# Editing a nanobody against a Flavobacterium PsbP C-terminal domain-containing protein

Target sequence: MILLFITGCGFAQNKLVNTSSADTLKISSHKEFGYSIKPPVWFKEKISQDNIYGGTFPAIDQIENAVIITGFKKTDFTSFEDFTRIYITGNTFGKPALFSKEHIWYGRNEYDLKKIPHGVSSRVFTFYKNKIYHNQFVLLETSNAFLFINFCATPETYDKNFTKFTEFLESIITE

Starting nanobody, numbered sequentially along its chain: DVQLVESGGGLVQPGGSLRLSCAASESTISTYHIAWYRQGPGEQRELVAVITDGGETKYADSVKGRFTISRDNAKNMVYLLMSNLRPEDTAVYYCNRLELGPWGQGTQVTVSS

The predicted pose of the binder on its target:
Amino acid sequence: MILLFITGCGFAQNKLVNTSSADTLKISSHKEFGYSIKPPVWFKEKISQDNIYGGTFPAIDQIENAVIITGFKKTDFTSFEDFTRIYITGNTFGKPALFSKEHIWYGRNEYDLKKIPHGVSSRVFTFYKNKIYHNQFVLLETSNAFLFINFCATPETYDKNFTKFTEFLESIITE
Amino acid sequence: DVQLVESGGGLVQPGGSLRLSCAASESTISTYHIAWYRQGPGEQRELVAVITDGGETKYADSVKGRFTISRDNAKNMVYLLMSNLRPEDTAVYYCNRLELGPWGQGTQVTVSS
Repeated sequence: MILLFITGCGFAQNKLVNTSSADTLKISSHKEFGYSIKPPVWFKEKISQDNIYGGTFPAIDQIENAVIITGFKKTDFTSFEDFTRIYITGNTFGKPALFSKEHIWYGRNEYDLKKIPHGVSSRVFTFYKNKIYHNQFVLLETSNAFLFINFCATPETYDKNFTKFTEFLESIITE
Repeated sequence: DVQLVESGGGLVQPGGSLRLSCAASESTISTYHIAWYRQGPGEQRELVAVITDGGETKYADSVKGRFTISRDNAKNMVYLLMSNLRPEDTAVYYCNRLELGPWGQGTQVTVSS
């Protein structure tokens, strides 16, 4: 189900956003969190609020992968390293809920942790309602914030959409 | 990709026990999260148990208290100890890196009087 998959990716709100071909070229500004984004034309925006931006990828076999950007104040953490520990490197069951208490974090594959400009990236496995999701977590530091970017896929769709996820990442302009 | 090989299945009476093994012949398994799955006749594959690279575990409700997943990194093995087996545990059992990588042939467990 498209709705269940979006919920499994941690969408807080399932309100449809009307896609307008002319309006999808607009920059979405998230000044409080130090970034803006002009999403790729294939991206279906589903939520845009001050601290949350996200939407879906074109369907593969009726499955829509999703991506969500969540902004956090830097004061919510003691450091970027602490932010990284909470979401990636401190990978134990029973961690505080990533998205909700119904999501269970299974940790990362050790070989997937990579340093990138302004942050780190890792493949992370999550479990929700008896399904395993293959995620790419990207953690960035901006001038104002820490960003948690979650590309959420199934085992079957992760590789097929990873190039599109890379394109989505390149559309983010940090300050 | 790492190929994992399942073994240890068989025919057992209700209430019996079996230990399944999950091995990789050419790779170290100690850095991986490993899960056991099972698939009954005409059913979809379902998650049974997970063990993280750090040794933390989670179980499906249907097997909690009866099954134990463990790892022995020195022997490069992950195990599923199944106790108090029931007919509904009859399935082909598979291990996998949380559905990352190819599925093996599995090992058949049949619980029958």

All structures and outcomes here are computed predictions, with nothing measured in an assay.

## CDR2 and CDR3 at the target's strands

Q: The nanobody's Lys58 rests on target Phe127, while its Leu98 touches target Phe125 and Ile132 and forms a backbone hydrogen bond to His134. What do K58I and L98W do?

A: They are predicted to impair binding greatly, so the starting design remains the baseline. No reliable pose emerges. Tryptophan may be too bulky for leucine's place, though either edit could be responsible.

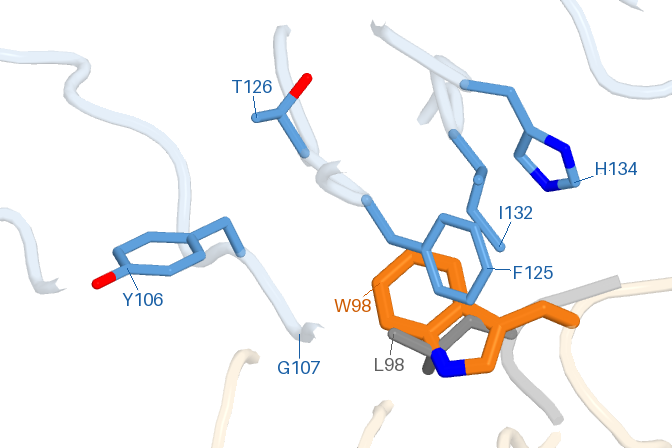
L98W near target Phe125, Ile132 and His134, with the old side chain gray, the new one orange and target residues blue. Dashes in these pictures mark polar contacts in a single prediction; the text counts only contacts that most of the models share.

Q: Nanobody Val50 lies against target Phe93 and Tyr106, and nanobody Arg97 grazes target Asn109. How about V50Y with R97T?

A: This variant is predicted to impair binding and is dropped. Its placement is uncertain, but tyrosine could crowd the rings that accommodate a small valine.

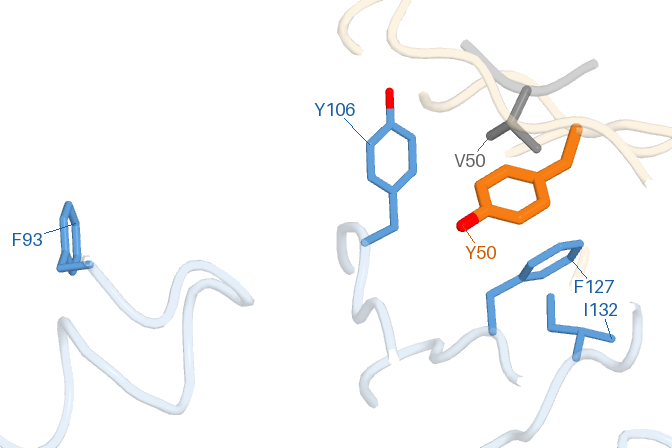
V50Y among target Phe93, Tyr106 and Phe127.

Q: Beside Leu98 and its hydrophobic contacts, nanobody Glu99 touches target Pro155, near the similarly charged Glu156. What follows from L98T and E99M?

A: Binding is predicted to be severely impaired, and the baseline stands. The new contacts are unclear. Losing leucine's nonpolar surface may outweigh any relief from charge repulsion.

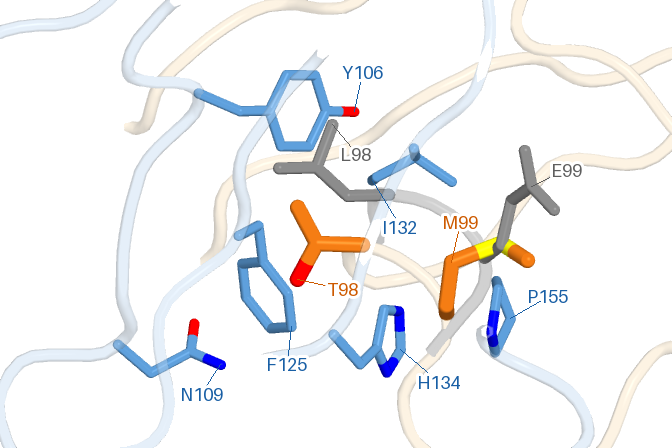
L98T and E99M near target Phe125, Ile132 and Pro155.

Q: Suppose Leu98 stays, while E99I replaces that glutamate and L100Y replaces a leucine lying against target Arg123 and His134?

A: The pair is predicted to impair binding sharply and is discarded. With no dependable pose, poor fit of the branched isoleucine or larger tyrosine is only a guess.

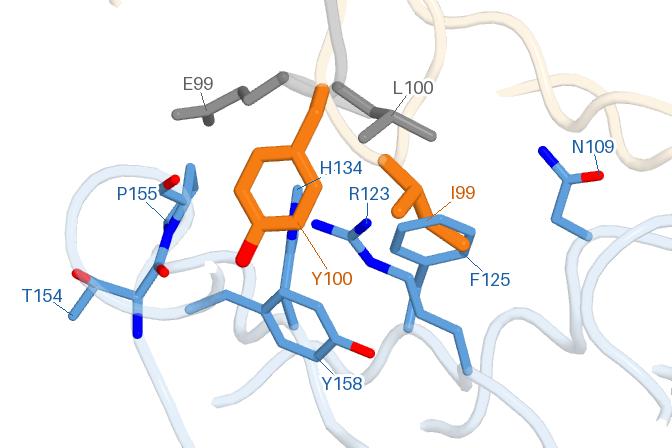
E99I and L100Y laid onto the baseline pose, near target Arg123, His134 and Pro155.

## CDR1 paired with CDR3

Q: Nanobody Thr31 brushes target Tyr111. What if T31I accompanies L98I, which reshapes the side chain against target Phe125 and Ile132?

A: Greatly impaired binding is predicted, so neither is kept. The complex is poorly defined. Isoleucine matches leucine in size but branches nearer the backbone, so shape may matter at position 98.

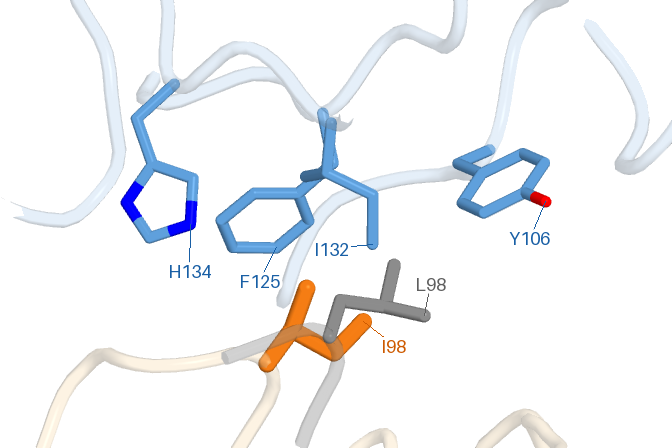
L98I beside target Phe125, Ile132 and His134.

Q: Nanobody Tyr32 also skims target Tyr111. How does Y32R fare with E99R, which reverses the charge near target Glu156?

A: It is predicted to impair binding heavily, leaving the baseline unchanged. No trustworthy pose supports a new salt bridge. The added positive charges might be unwelcome near target Arg108 and Arg123.

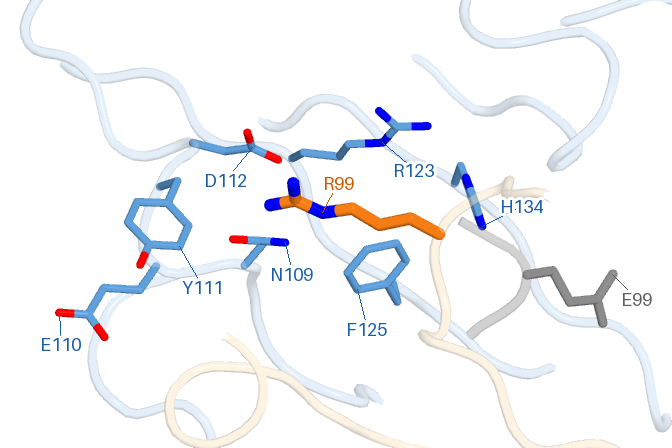
E99R laid onto the baseline pose, near target Glu110, Asp112 and Arg123.

Q: Y32F removes a hydroxyl from the ring near target Tyr111, and L98I again alters the contact with target Phe125 and Ile132. What is the result?

A: These edits are predicted to impair binding greatly and are set aside. The pose is unresolved. Two setbacks sharing L98I cast suspicion on it, although neither isolates it.

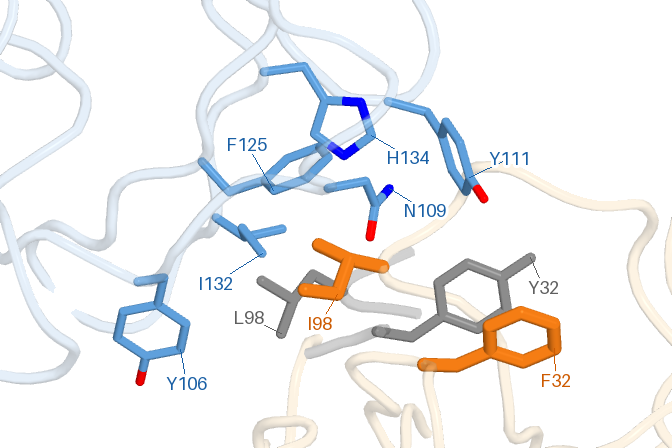
Y32F and L98I with target Tyr111, Phe125 and Ile132.

## CDR2 and the target's loops

Q: Nanobody Asp53 sits near the like charge of target Glu110, and nanobody Glu56 leans on target Phe93. What happens with D53Y and E56H?

A: Together they are predicted to improve binding, and this variant becomes the baseline. Tyr53 now lies against target Arg108, while His56 just reaches target Asn91. Removing negative charge plausibly eases repulsion, and an aromatic ring suits arginine's flat, positive end. Each edit's share is unknown.

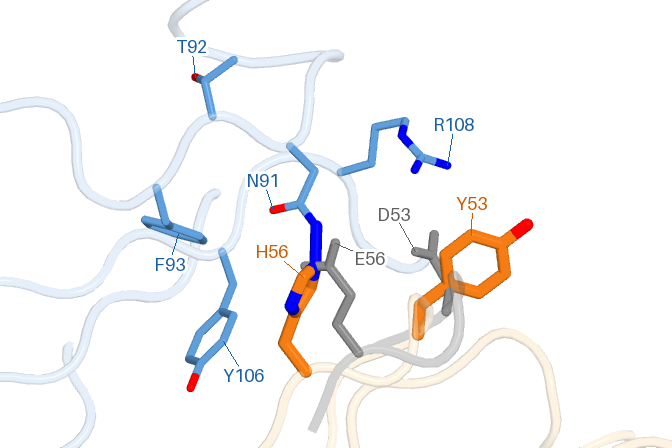
D53Y and E56H near target Asn91, Phe93 and Arg108.

Q: Nanobody His56 has only that light contact, whereas nanobody Leu100 now meets target Arg123, Phe125 and His134. What about H56N with L100G?

A: The prediction is severely impaired binding, so His56 and Leu100 stay. No clear binding position emerges. Glycine removes the side chain and loosens the backbone, making it the likelier cause.

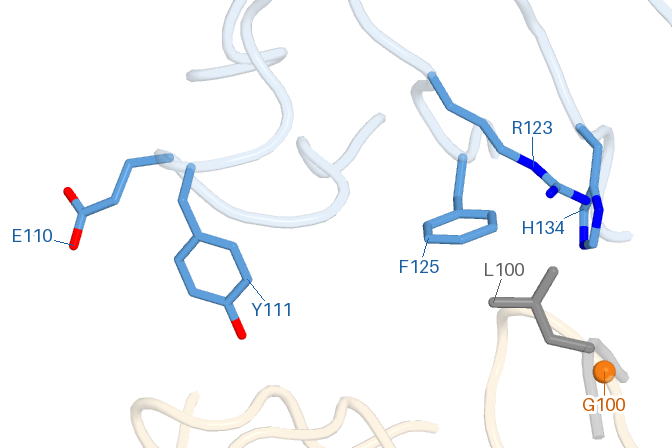
L100G opposite target Arg123, Phe125 and His134.

## CDR1 and its neighbours

Q: Neither Thr31 nor Tyr32 of the baseline touches the target consistently. What do T31K and Y32K bring?

A: They are predicted to impair binding strongly and are not retained. The pose is uncertain, and the old contacts do not explain the loss.

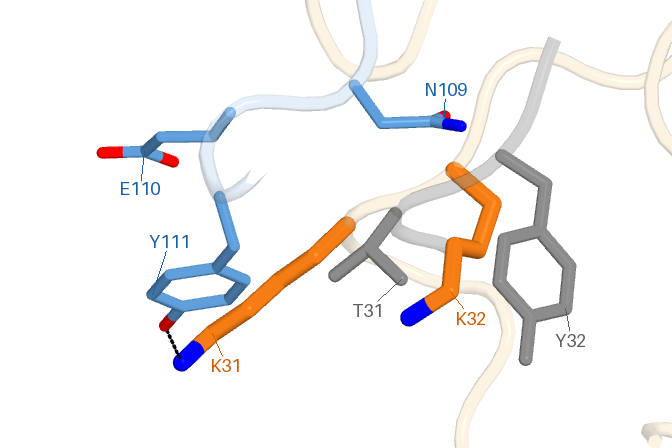
T31K and Y32K near target Asn109, Glu110 and Tyr111.

Q: Nanobody His33 touches target Phe125 and hydrogen-bonds to the backbone of target Arg108, the residue nanobody Tyr53 rests on. How do H33V and Y53S compare?

A: Binding is predicted to be greatly impaired, and the baseline holds. New contacts cannot be assigned, but valine's side chain cannot hydrogen-bond, and serine offers little packing surface. Either loss could matter.

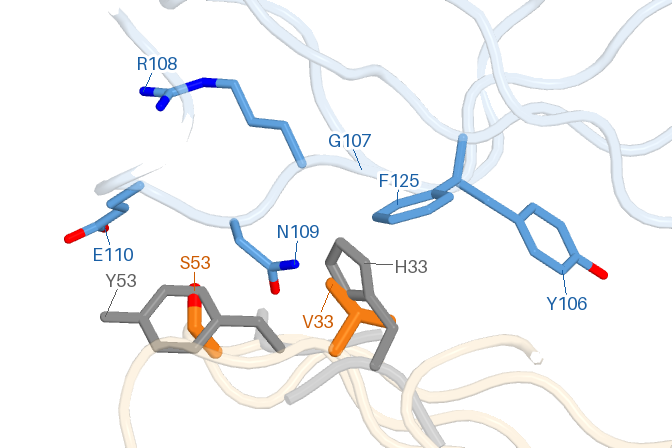
H33V and Y53S around target Arg108, Glu110 and Phe125.

Q: Nanobody Val50 now contacts target Phe127, while nanobody Arg97 has no regular partner on the target. What comes of V50L with R97Y?

A: This combination is predicted to impair binding sharply and is dropped. It yields no convincing pose. Both larger replacements for Val50 accompany losses, suggesting limited room, but both also come with an edit at position 97.

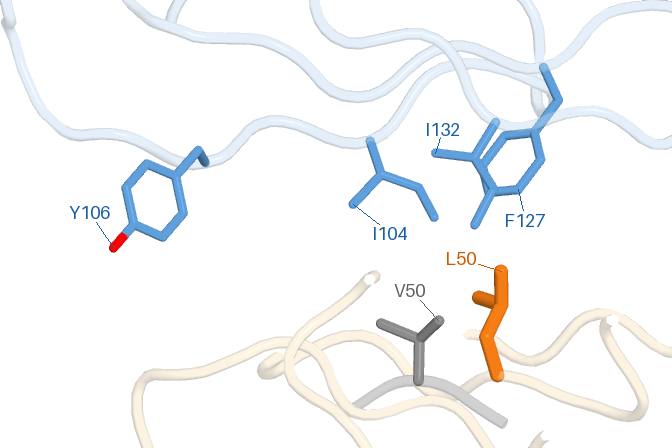
V50L near target Tyr106, Phe127 and Ile132.

Q: What if H33R replaces the histidine bonded to target Arg108, and Y59K replaces a tyrosine that grazes target Asn130?

A: Heavily impaired binding is predicted, and neither edit carries forward. The geometry is unsettled, though a long, positive arginine might lose the backbone bond and repel target Arg108.

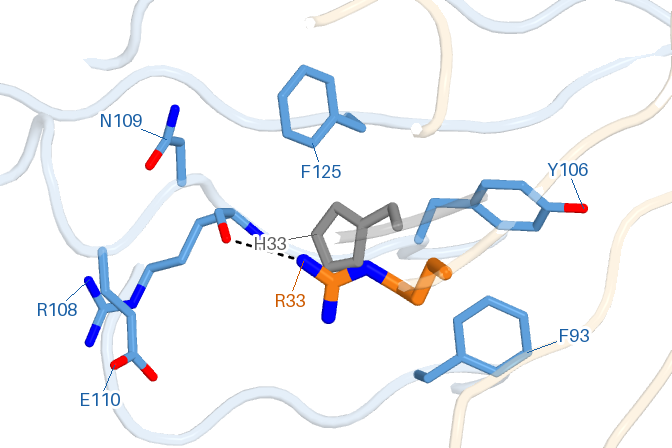
H33R near target Tyr106, Arg108 and Phe125.

## Along the target's aromatic surface

Q: Nanobody Lys58 still rests on target Phe127, and nanobody Arg97 lacks a lasting target contact. What do K58R and R97P do?

A: They are predicted to improve binding greatly, and both join the baseline. Arg58 lies against target Ile104 and Tyr106, while Pro97 makes no consistent contact. Elsewhere, nanobody Thr31 gains packing and a backbone-to-backbone hydrogen bond with target Glu110, and nanobody His33 adds a bond to the backbone of target Tyr106. Arginine's flat end may suit that tyrosine's ring, and proline may stiffen CDR3 favorably, but their effects cannot be separated.

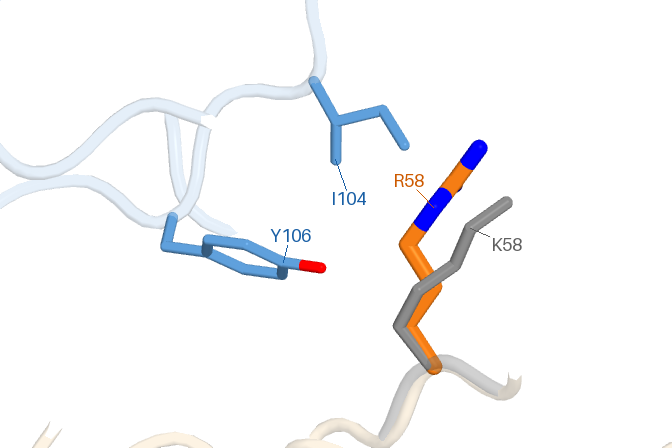
K58R beside target Ile104 and Tyr106, with the old binder laid onto the new pose.

Q: Nanobody His33 now nestles against target Tyr106 and Arg108 and bonds to both backbones, while nanobody Thr52 skims that tyrosine. What about H33W with T52S?

A: The variant is predicted to impair binding severely and is rejected. Trp33 touches target Phe93, Tyr106, Gly107 and Asn109 and keeps hydrogen bonds to Arg108 and Asn109, but loses the one to Tyr106. Ser52 has no steady contact. Nanobody Tyr32 gains target Tyr111, while nanobody Thr31 loses its hold on target Glu110 and Tyr111. The larger ring seems to shift CDR1, trading hydrogen bonds for packing.

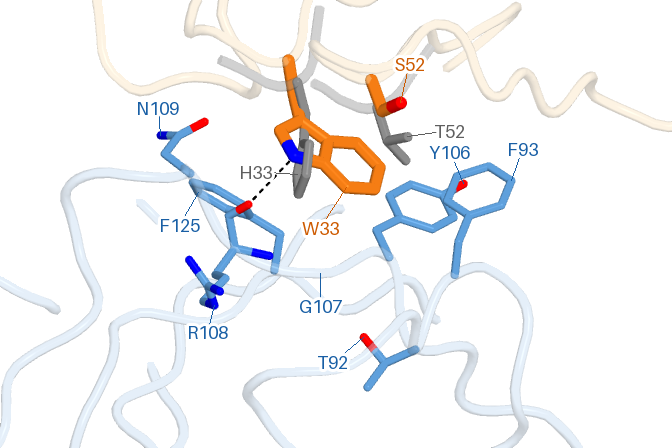
H33W and T52S near target Phe93, Tyr106, Arg108 and Asn109.

## The whole interface

The best design carries D53Y, E56H, K58R and R97P, which together are predicted to improve binding greatly over the start.

Its sequence: DVQLVESGGGLVQPGGSLRLSCAASESTISTYHIAWYRQGPGEQRELVAVITYGGHTRYADSVKGRFTISRDNAKNMVYLLMSNLRPEDTAVYYCNPLELGPWGQGTQVTVSS

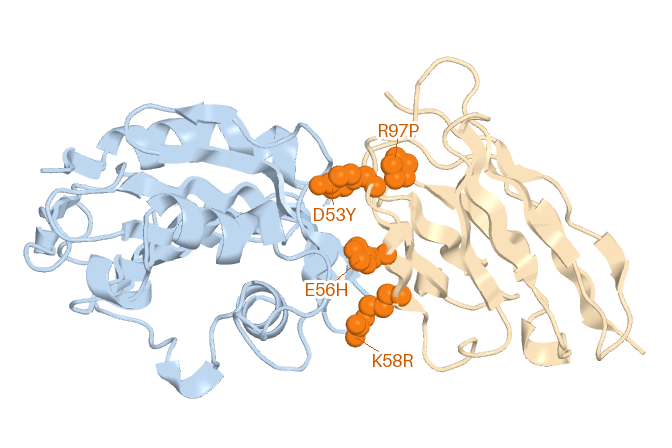
The final complex, with the target pale blue, the binder pale orange and side chains that differ from the start as orange spheres.

On the target's strands, the predictions favor closely fitted hydrophobic side chains. Nanobody Leu98 meets target Tyr106, Phe125 and Ile132, and nanobody Leu100 meets target Arg123, Phe125 and His134. The nanobody's Leu47, small Val50 and long Arg58 also gather around target Tyr106.

Along the adjoining target loop, they favor a compact hydrogen-bonding histidine at nanobody position 33, supported by Thr31 and Tyr32. They also prefer the nanobody's Tyr53 and His56 to the acidic pair, and Pro97 in company with Arg58.

The predictions argue against reshaping Leu98 or Leu100, replacing His33, enlarging Val50 or adding positive charge to CDR1. Even Glu99, despite its like-charged target neighbour, is replaced only in variants that fare much worse. Since every variant pairs two edits, each lesson about a single position remains an inference.